# Shaping a minibinder for a YdhG-like protein from Bremerella

How can a small helical protein fit a surface that mixes positive charges, aromatic rings and exposed loop backbone? Charges need partners or water, rings favor cover, and backbone groups need well-aimed hydrogen bonds. This site on a YdhG-like domain-containing protein from Bremerella presents all three problems.

Target sequence: MGNRRPSGVFSPKDLLADFPLSVRDTAQSLRKLVKEAVPDVREKAYPGWRIIGYRQSFYFAFIQPKADHVRLGFQWGTRLPDEEGLLEGEELSHIRYVPFESALDIPVDSITRLVQYASCHK

Starting minibinder, 69 residues: MNEIDFEKLREELLAETKKRIAAHEGEPTEDQIDDWADEITLAAKKKLGSGDDPGHFIFLFFDIYNRIN

Every structure and binding outcome here is computed, and none is measured. Each design mutates the working design, meaning the best binder so far. Mutated residues always belong to the binder, which initially meets the target through helices 2 and 3.

## 1. D38Y

Problem: Binder D38, in helix 2, rests against target Y46 and P47 and hydrogen-bonds to the backbone of G48 and W49. What happens with tyrosine here?

Solution: The design scores far below the start and is set aside. It has no reliably predicted placement, so new contacts cannot be read. The starting arrangement may depend on aspartate's hold on this loop.

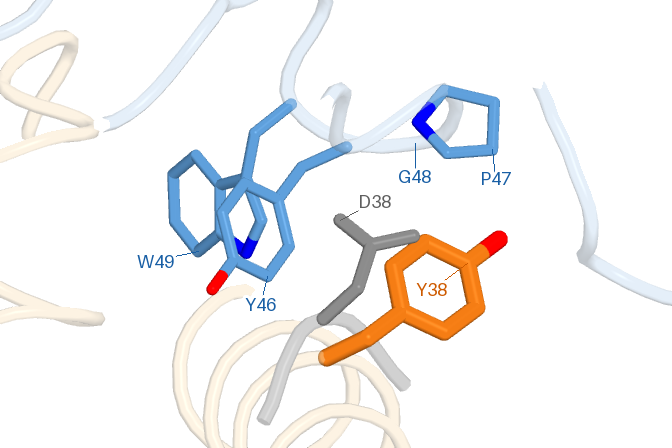
D38Y beside target Y46, P47, G48 and W49, with the old side chain gray, the new one orange and target residues blue. Each close-up shows one of several predicted models, with close polar atoms joined by dashes; the text follows the consensus of the predictions, so the two can differ.

## 2. D34I

Problem: In helix 2, D34 forms salt bridges with target R42 and R55, touches K44 and hydrogen-bonds to Y46. How does nonpolar isoleucine compare?

Solution: Predicted binding is about the same, and the working design stays. I34 lies against target K44 and Y46, while binder E30 and D31 lose contacts with target R42. Nonpolar contact may offset the lost charge pairing in this arrangement.

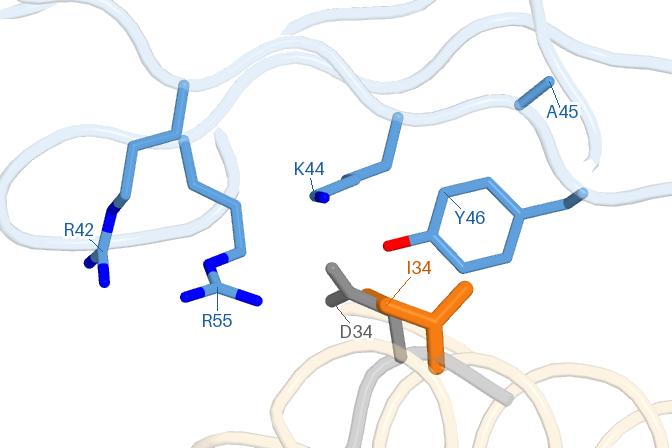
D34I with target R42, K44, Y46 and R55.

## 3. D38N and F57V

Problem: D38 holds the backbone of target G48 and W49, and F57 in helix 3 leans on target W49. What follows from neutralizing the first and shrinking the second?

Solution: The pair is predicted to bind more weakly and is dropped. The binder shifts, with N38 only grazing the loop and V57 still meeting target W49. Asparagine may accept backbone hydrogen bonds less well, though the lost ring could also matter.

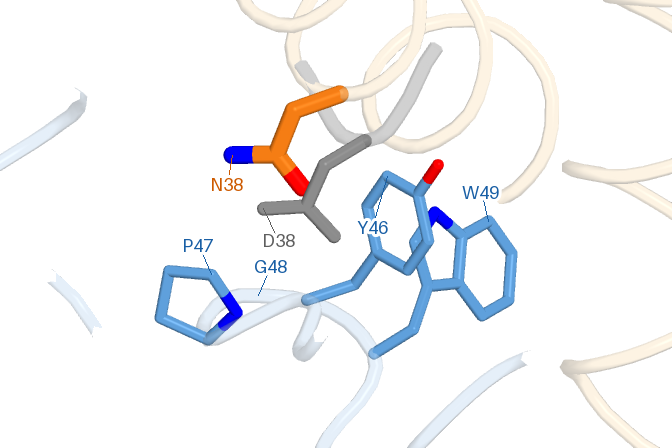
D38N with target Y46, P47, G48 and W49.

## 4. L42K

Problem: L42 in helix 2 covers target G48 and W49. What does a flexible, charged lysine do here?

Solution: It scores level with the working design, so leucine stays. K42 gives up target W49 but touches G48 and hydrogen-bonds to its backbone, plausibly an even trade.

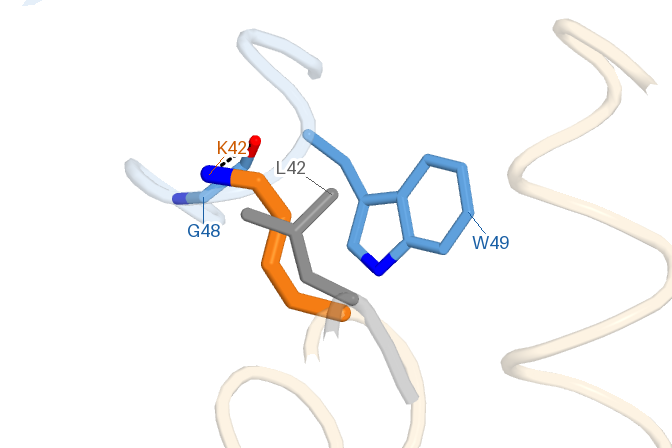
L42K with target G48 and W49.

## 5. K45Y, F62M and Y65F

Problem: K45 in helix 2 touches target W49. In helix 3, binder F62 touches target R55, while Y65 has no lasting partner. How do these mutations fare together?

Solution: The prediction hardly moves, and none is kept. Y45 still meets target W49, M62 moves to target Y59, and F65 remains unengaged. The set seems to exchange comparable contacts.

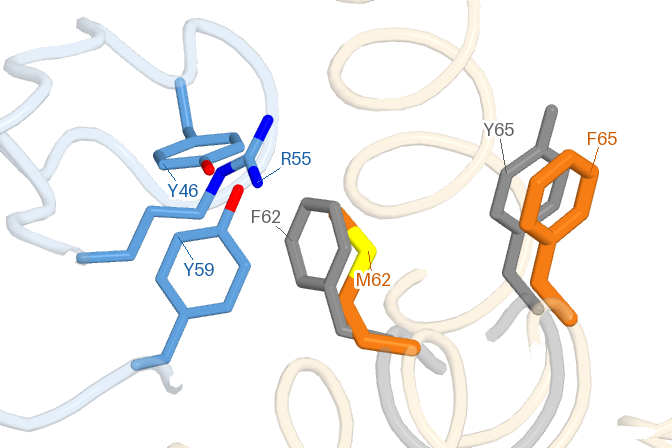
F62M and Y65F with target Y46, R55 and Y59.

## 6. T41Y

Problem: T41 in helix 2 sits against target W49 and hydrogen-bonds to it. Tyrosine also carries a hydroxyl, on a much larger side chain. How does it compare?

Solution: Weaker binding is predicted, so threonine remains. No dependable binding arrangement emerges. The ring may be too large for a position so close to target W49.

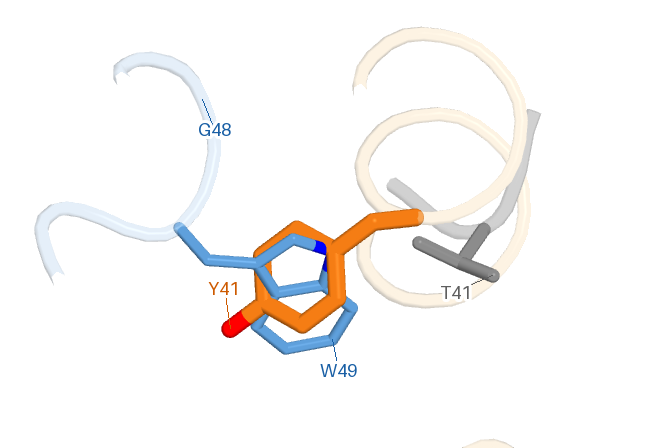
T41Y laid onto the earlier design's pose, with target G48 and W49.

## 7. D38Y and F59E

Problem: D38 grips the target loop at G48 and W49, while F59 in helix 3 contacts target Y59, Q75 and W76. What happens when tyrosine at 38 comes with glutamate at 59?

Solution: This pair is predicted to bind far more tightly and becomes the working design. The binder repositions. Y38 lies against target Y46, G48 and W49 and hydrogen-bonds to the G48 backbone. E59 nestles against target S93, H94 and I95, hydrogen-bonding to their backbone, while its own backbone bonds to target Q75.

D38Y alone scores far below the start, so F59E makes the difference between those two designs, perhaps by favoring a placement that accommodates tyrosine. Its effect without Y38 is unknown.

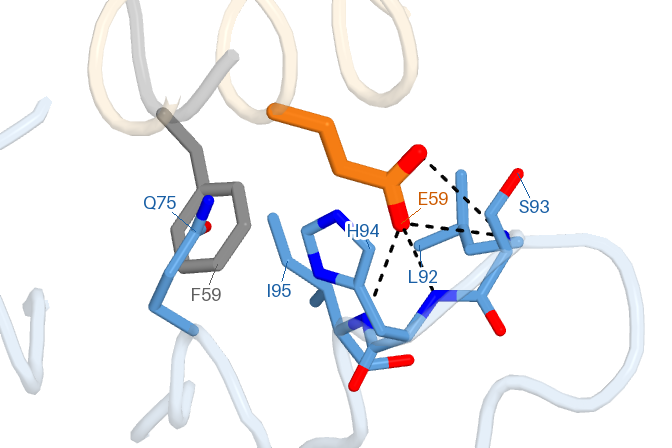
F59E with target Q75, L92, S93, H94 and I95, the old binder laid onto the new pose.

## 8. A23S

Problem: A23 in helix 1 has no persistent contact with the target. Does adding a hydroxyl matter?

Solution: The two designs score alike, and alanine is retained. S23 also makes no lasting contact, which probably explains the indifference.

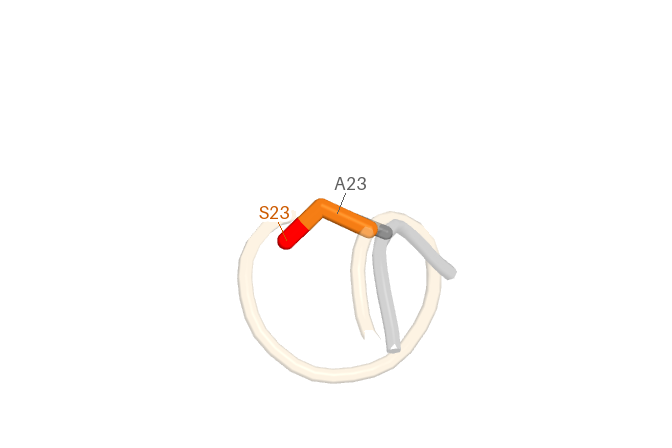
A23S, with no target residue near enough to draw.

## 9. K45Y, P54K and Y65F

Problem: K45 and P54, the latter early in helix 3, both touch target W49. Y65 now rests on target R55 and Y59, hydrogen-bonding to R55. What comes of changing all three?

Solution: The result scores above the working design and replaces it. Y45 and K54 both contact target W49, and K54 adds a hydrogen bond to its backbone. F65 keeps its neighbors without the hydroxyl, while binder D53 loses salt bridges to target K66 and R71.

A better fit around target W49 may be responsible. Design 5 does not isolate P54K, because it has a different pose and includes F62M.

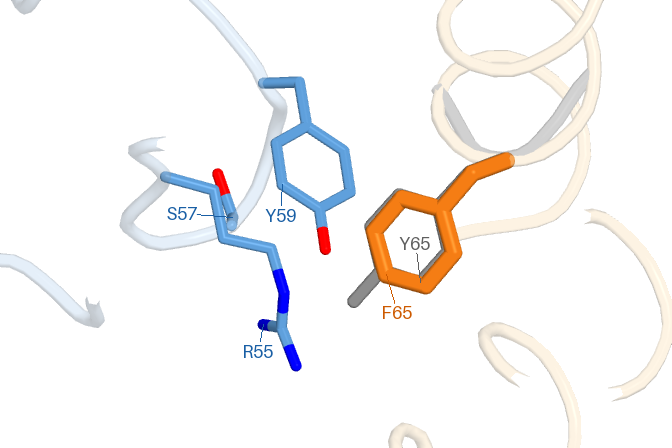
Y65F with target R55, S57 and Y59.

## 10. L42F

Problem: L42 still lies over target G48 and W49. What does an aromatic ring change?

Solution: Predicted binding is essentially unchanged, and leucine stays. F42 meets the same residues. Since lysine is also tolerated in the earlier pose, this position appears undemanding.

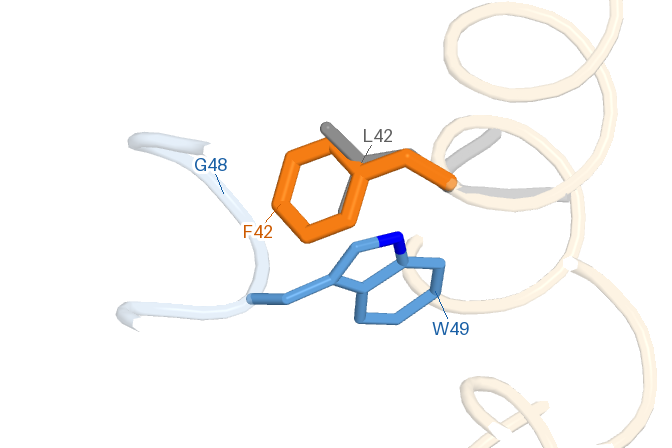
L42F with target G48 and W49.

## 11. Y38F and F61R

Problem: Y38 hydrogen-bonds to the target G48 backbone, and F61 in helix 3 contacts target Y46 and W49. What if the first loses its hydroxyl and the second becomes arginine?

Solution: Much weaker binding is predicted, and both mutations are discarded. F38 keeps the ring contacts but loses the hydrogen bond. R61 still meets target Y46 and W49 and bonds to Y46. The missing hydroxyl could be costly, as could a positive charge placed near an already basic surface.

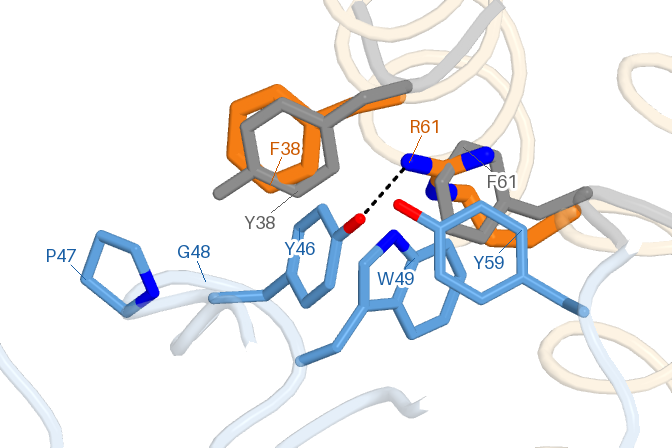
Y38F and F61R with target Y46, G48, W49 and Y59.

## 12. F57L and F62Y

Problem: F57 touches target W49, and binder F62 now sits among target I51, Y59, F62 and Q75. How do leucine and tyrosine serve in their places?

Solution: The design falls far below the working design, which stands. L57 keeps contact with target W49. Y62 loses target I51 and reaches A61, hydrogen-bonding to its backbone. That bond may not repay the cost of drawing a hydroxyl out of water, although F57L could share the blame.

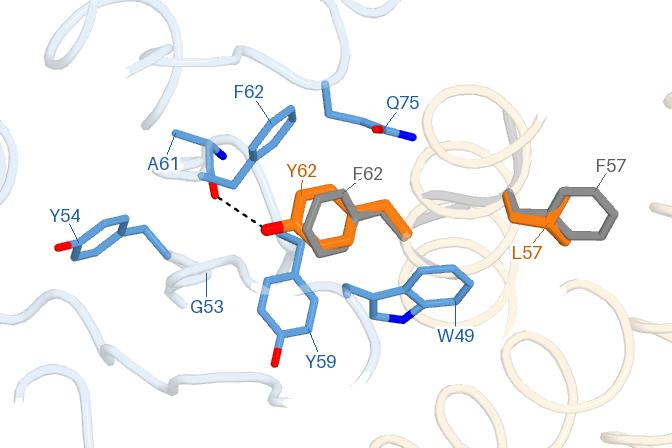
F62Y and F57L with target W49, Y59, A61, F62 and Q75.

## 13. E30Q and E59W

Problem: E30 in helix 2 pairs with target R42 and R55, while E59 holds the backbone of target S93 through I95. What is the effect of removing both charges?

Solution: The design scores about even and is not adopted. Q30 hydrogen-bonds to target R55. W59 loses the bonds to that loop but lies against target Q75, W76, H94 and I95 and bonds to the Q75 backbone. Broad ring contact may compensate for glutamate's polar interactions.

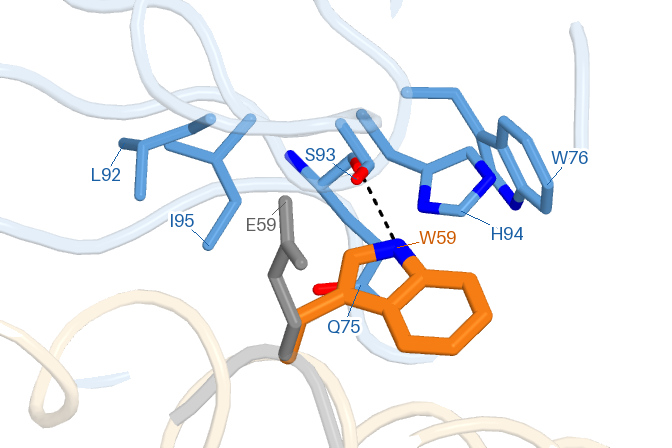
E59W with target Q75, W76, S93, H94 and I95.

## 14. F61H

Problem: F61 rests against target Y46 and W49. How does a smaller, polar ring fare?

Solution: Histidine is predicted to bind more tightly, and F61H joins the working design. H61 keeps both neighbors and hydrogen-bonds to target W49. Binder T41 regains contact with that tryptophan, though K54 loses its bond to the tryptophan's backbone. The likely advantage is a compact ring that adds a polar bond while preserving aromatic contact.

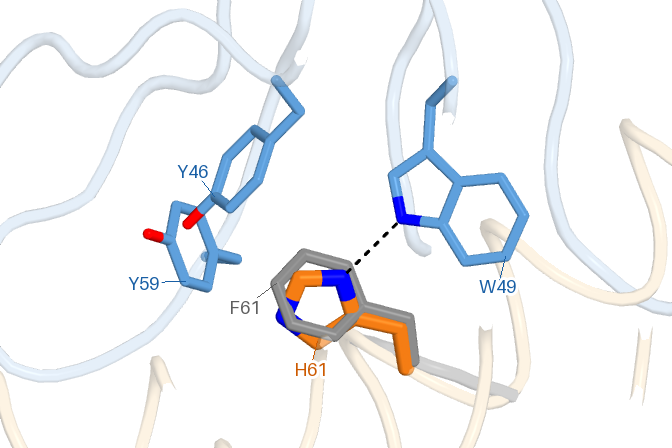
F61H with target Y46, W49 and Y59.

## 15. D63W

Problem: D63 in helix 3 hydrogen-bonds to target Q75 and H94. What does tryptophan do in its place?

Solution: Little changes in predicted binding, so aspartate remains. W63 merely brushes target Q75 and W76. The original bonds may contribute little, perhaps because water can replace them.

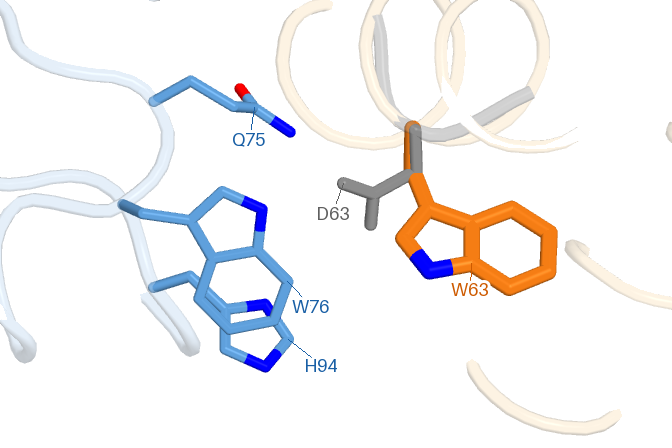
D63W with target Q75, W76 and H94.

## 16. D34Y and N66W

Problem: D34 now pairs with target K44 and hydrogen-bonds to Y46 and Y59. N66, late in helix 3, touches target F58 and Y59 and bonds to the Y59 backbone and to K122. What if both become aromatic?

Solution: This design scores below the working design and is left behind. Y34 turns to target R55, Y59 and the S57 backbone, while W66 lies against target F58 and K122. Binder F65 loses target R55 and Y59. Together, the larger side chains probably disturb the network around target Y59.

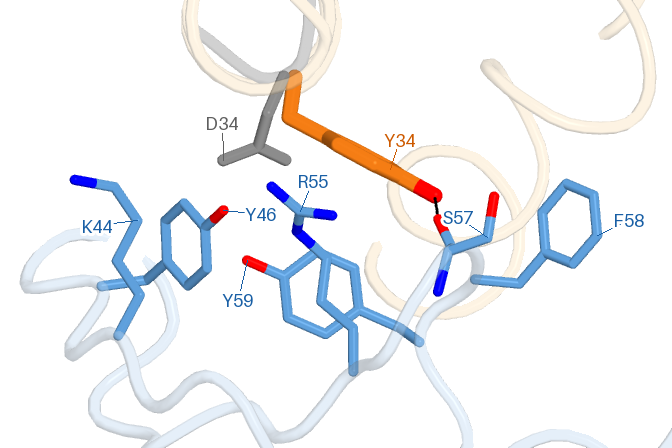
D34Y with target K44, Y46, R55, S57 and Y59.

## 17. D34V, F57W and F62L

Problem: D34 makes polar contacts with target K44, Y46 and Y59, and F57 meets target W49. Binder F62 contacts target Y46, I51, Y59, F62 and Q75. How does this set of hydrophobic replacements compare?

Solution: It is predicted to bind far more weakly, and nothing carries forward. V34 keeps its neighbors without the polar bonds, W57 stays on target W49, and L62 reaches only target Y59 and Q75. Lost charge pairing and an underfilled pocket are both plausible causes.

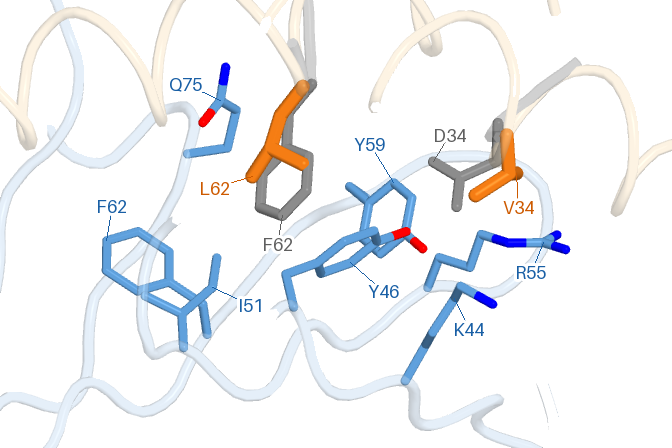
F62L and D34V with target K44, Y46, I51, Y59, F62 and Q75.

## 18. Y38M, K54D and F65L

Problem: Y38 engages target Y46, G48 and W49, K54 touches target W49, and F65 lies on target R55 and Y59. What follows from replacing both rings and reversing the charge?

Solution: The variant scores far below the working design, which is retained. M38 touches target Y46 and P47 but lacks the bond to G48. D54 hydrogen-bonds to target Q64, and L65 keeps only target Y59. Reduced cover of target W49 may contribute, but the three effects cannot be separated.

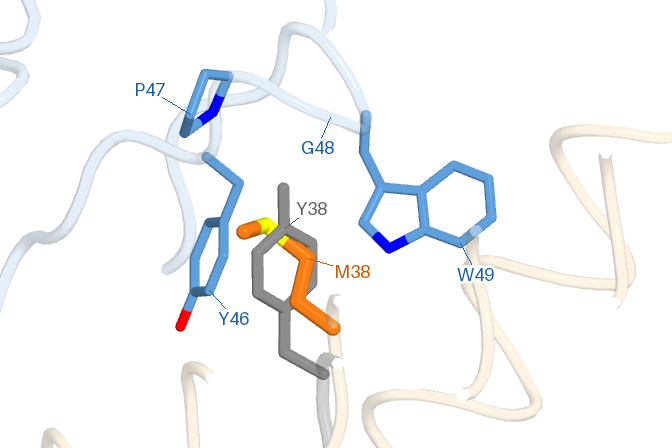
Y38M with target Y46, P47, G48 and W49.

## 19. D35Y and E59Y

Problem: D35 in helix 2 forms a salt bridge with target K44, and E59 bonds to the backbone of target S93 through I95. What happens with tyrosine at both positions?

Solution: Predicted binding stays roughly level, and neither mutation is kept. Y35 has no consistent partner, while Y59 of the binder rests on target Q75, H94 and I95. As in design 13, a ring at 59 seems an adequate substitute, and the salt bridge at 35 appears dispensable.

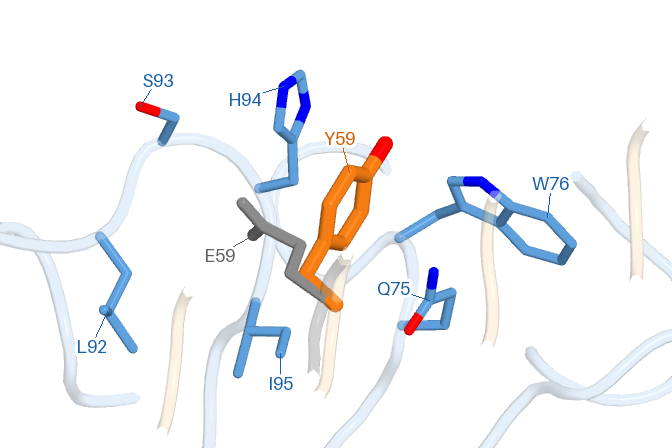
E59Y with target Q75, W76, S93, H94 and I95.

## The resulting binder

The best design overall is design 14, which carries D38Y, K45Y, P54K, F59E, F61H and Y65F. It is predicted to bind far more tightly than the start, with a confidently modelled interface.

Final sequence: MNEIDFEKLREELLAETKKRIAAHEGEPTEDQIDDWAYEITLAAYKKLGSGDDKGHFIELHFDIFNRIN

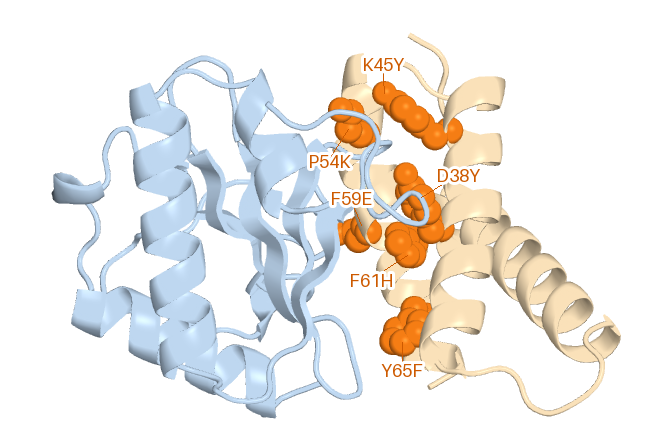
The whole final complex, with the target pale blue, the binder pale orange and side chains that differ from the start as orange spheres.

## What the predictions favor

The predictions favor a binder that surrounds target Y46 and W49 with rings able to form hydrogen bonds. Tyrosine at binder position 38 reaches the target G48 backbone, although it is unfavorable on its own in the starting design. Histidine at 61 bonds to target W49 and is the one improvement shown by a lone mutation. Binder T41, Y45, K54, F57 and I58 complete the cover.

Along helix 3, phenylalanine is favored at 62, in the pocket beside target I51 and Y59. Glutamate at 59 suits the backbone of target S93 through I95, though designs with tryptophan or tyrosine there score similarly. Acidic residues in helix 2 complement target R42, K44 and R55, and the small polar binder residues D34 and N66 appear to support the fit around target Y59.

Binder positions 23, 30, 35, 42 and 63 tolerate the replacements tried. The predictions argue against tyrosine at 41. With less certainty, because the mutations come in groups, they also argue against losing the hydroxyl at 38, placing arginine at 61, replacing phenylalanine at 57 or 62, or putting bulky rings at 34 and 66.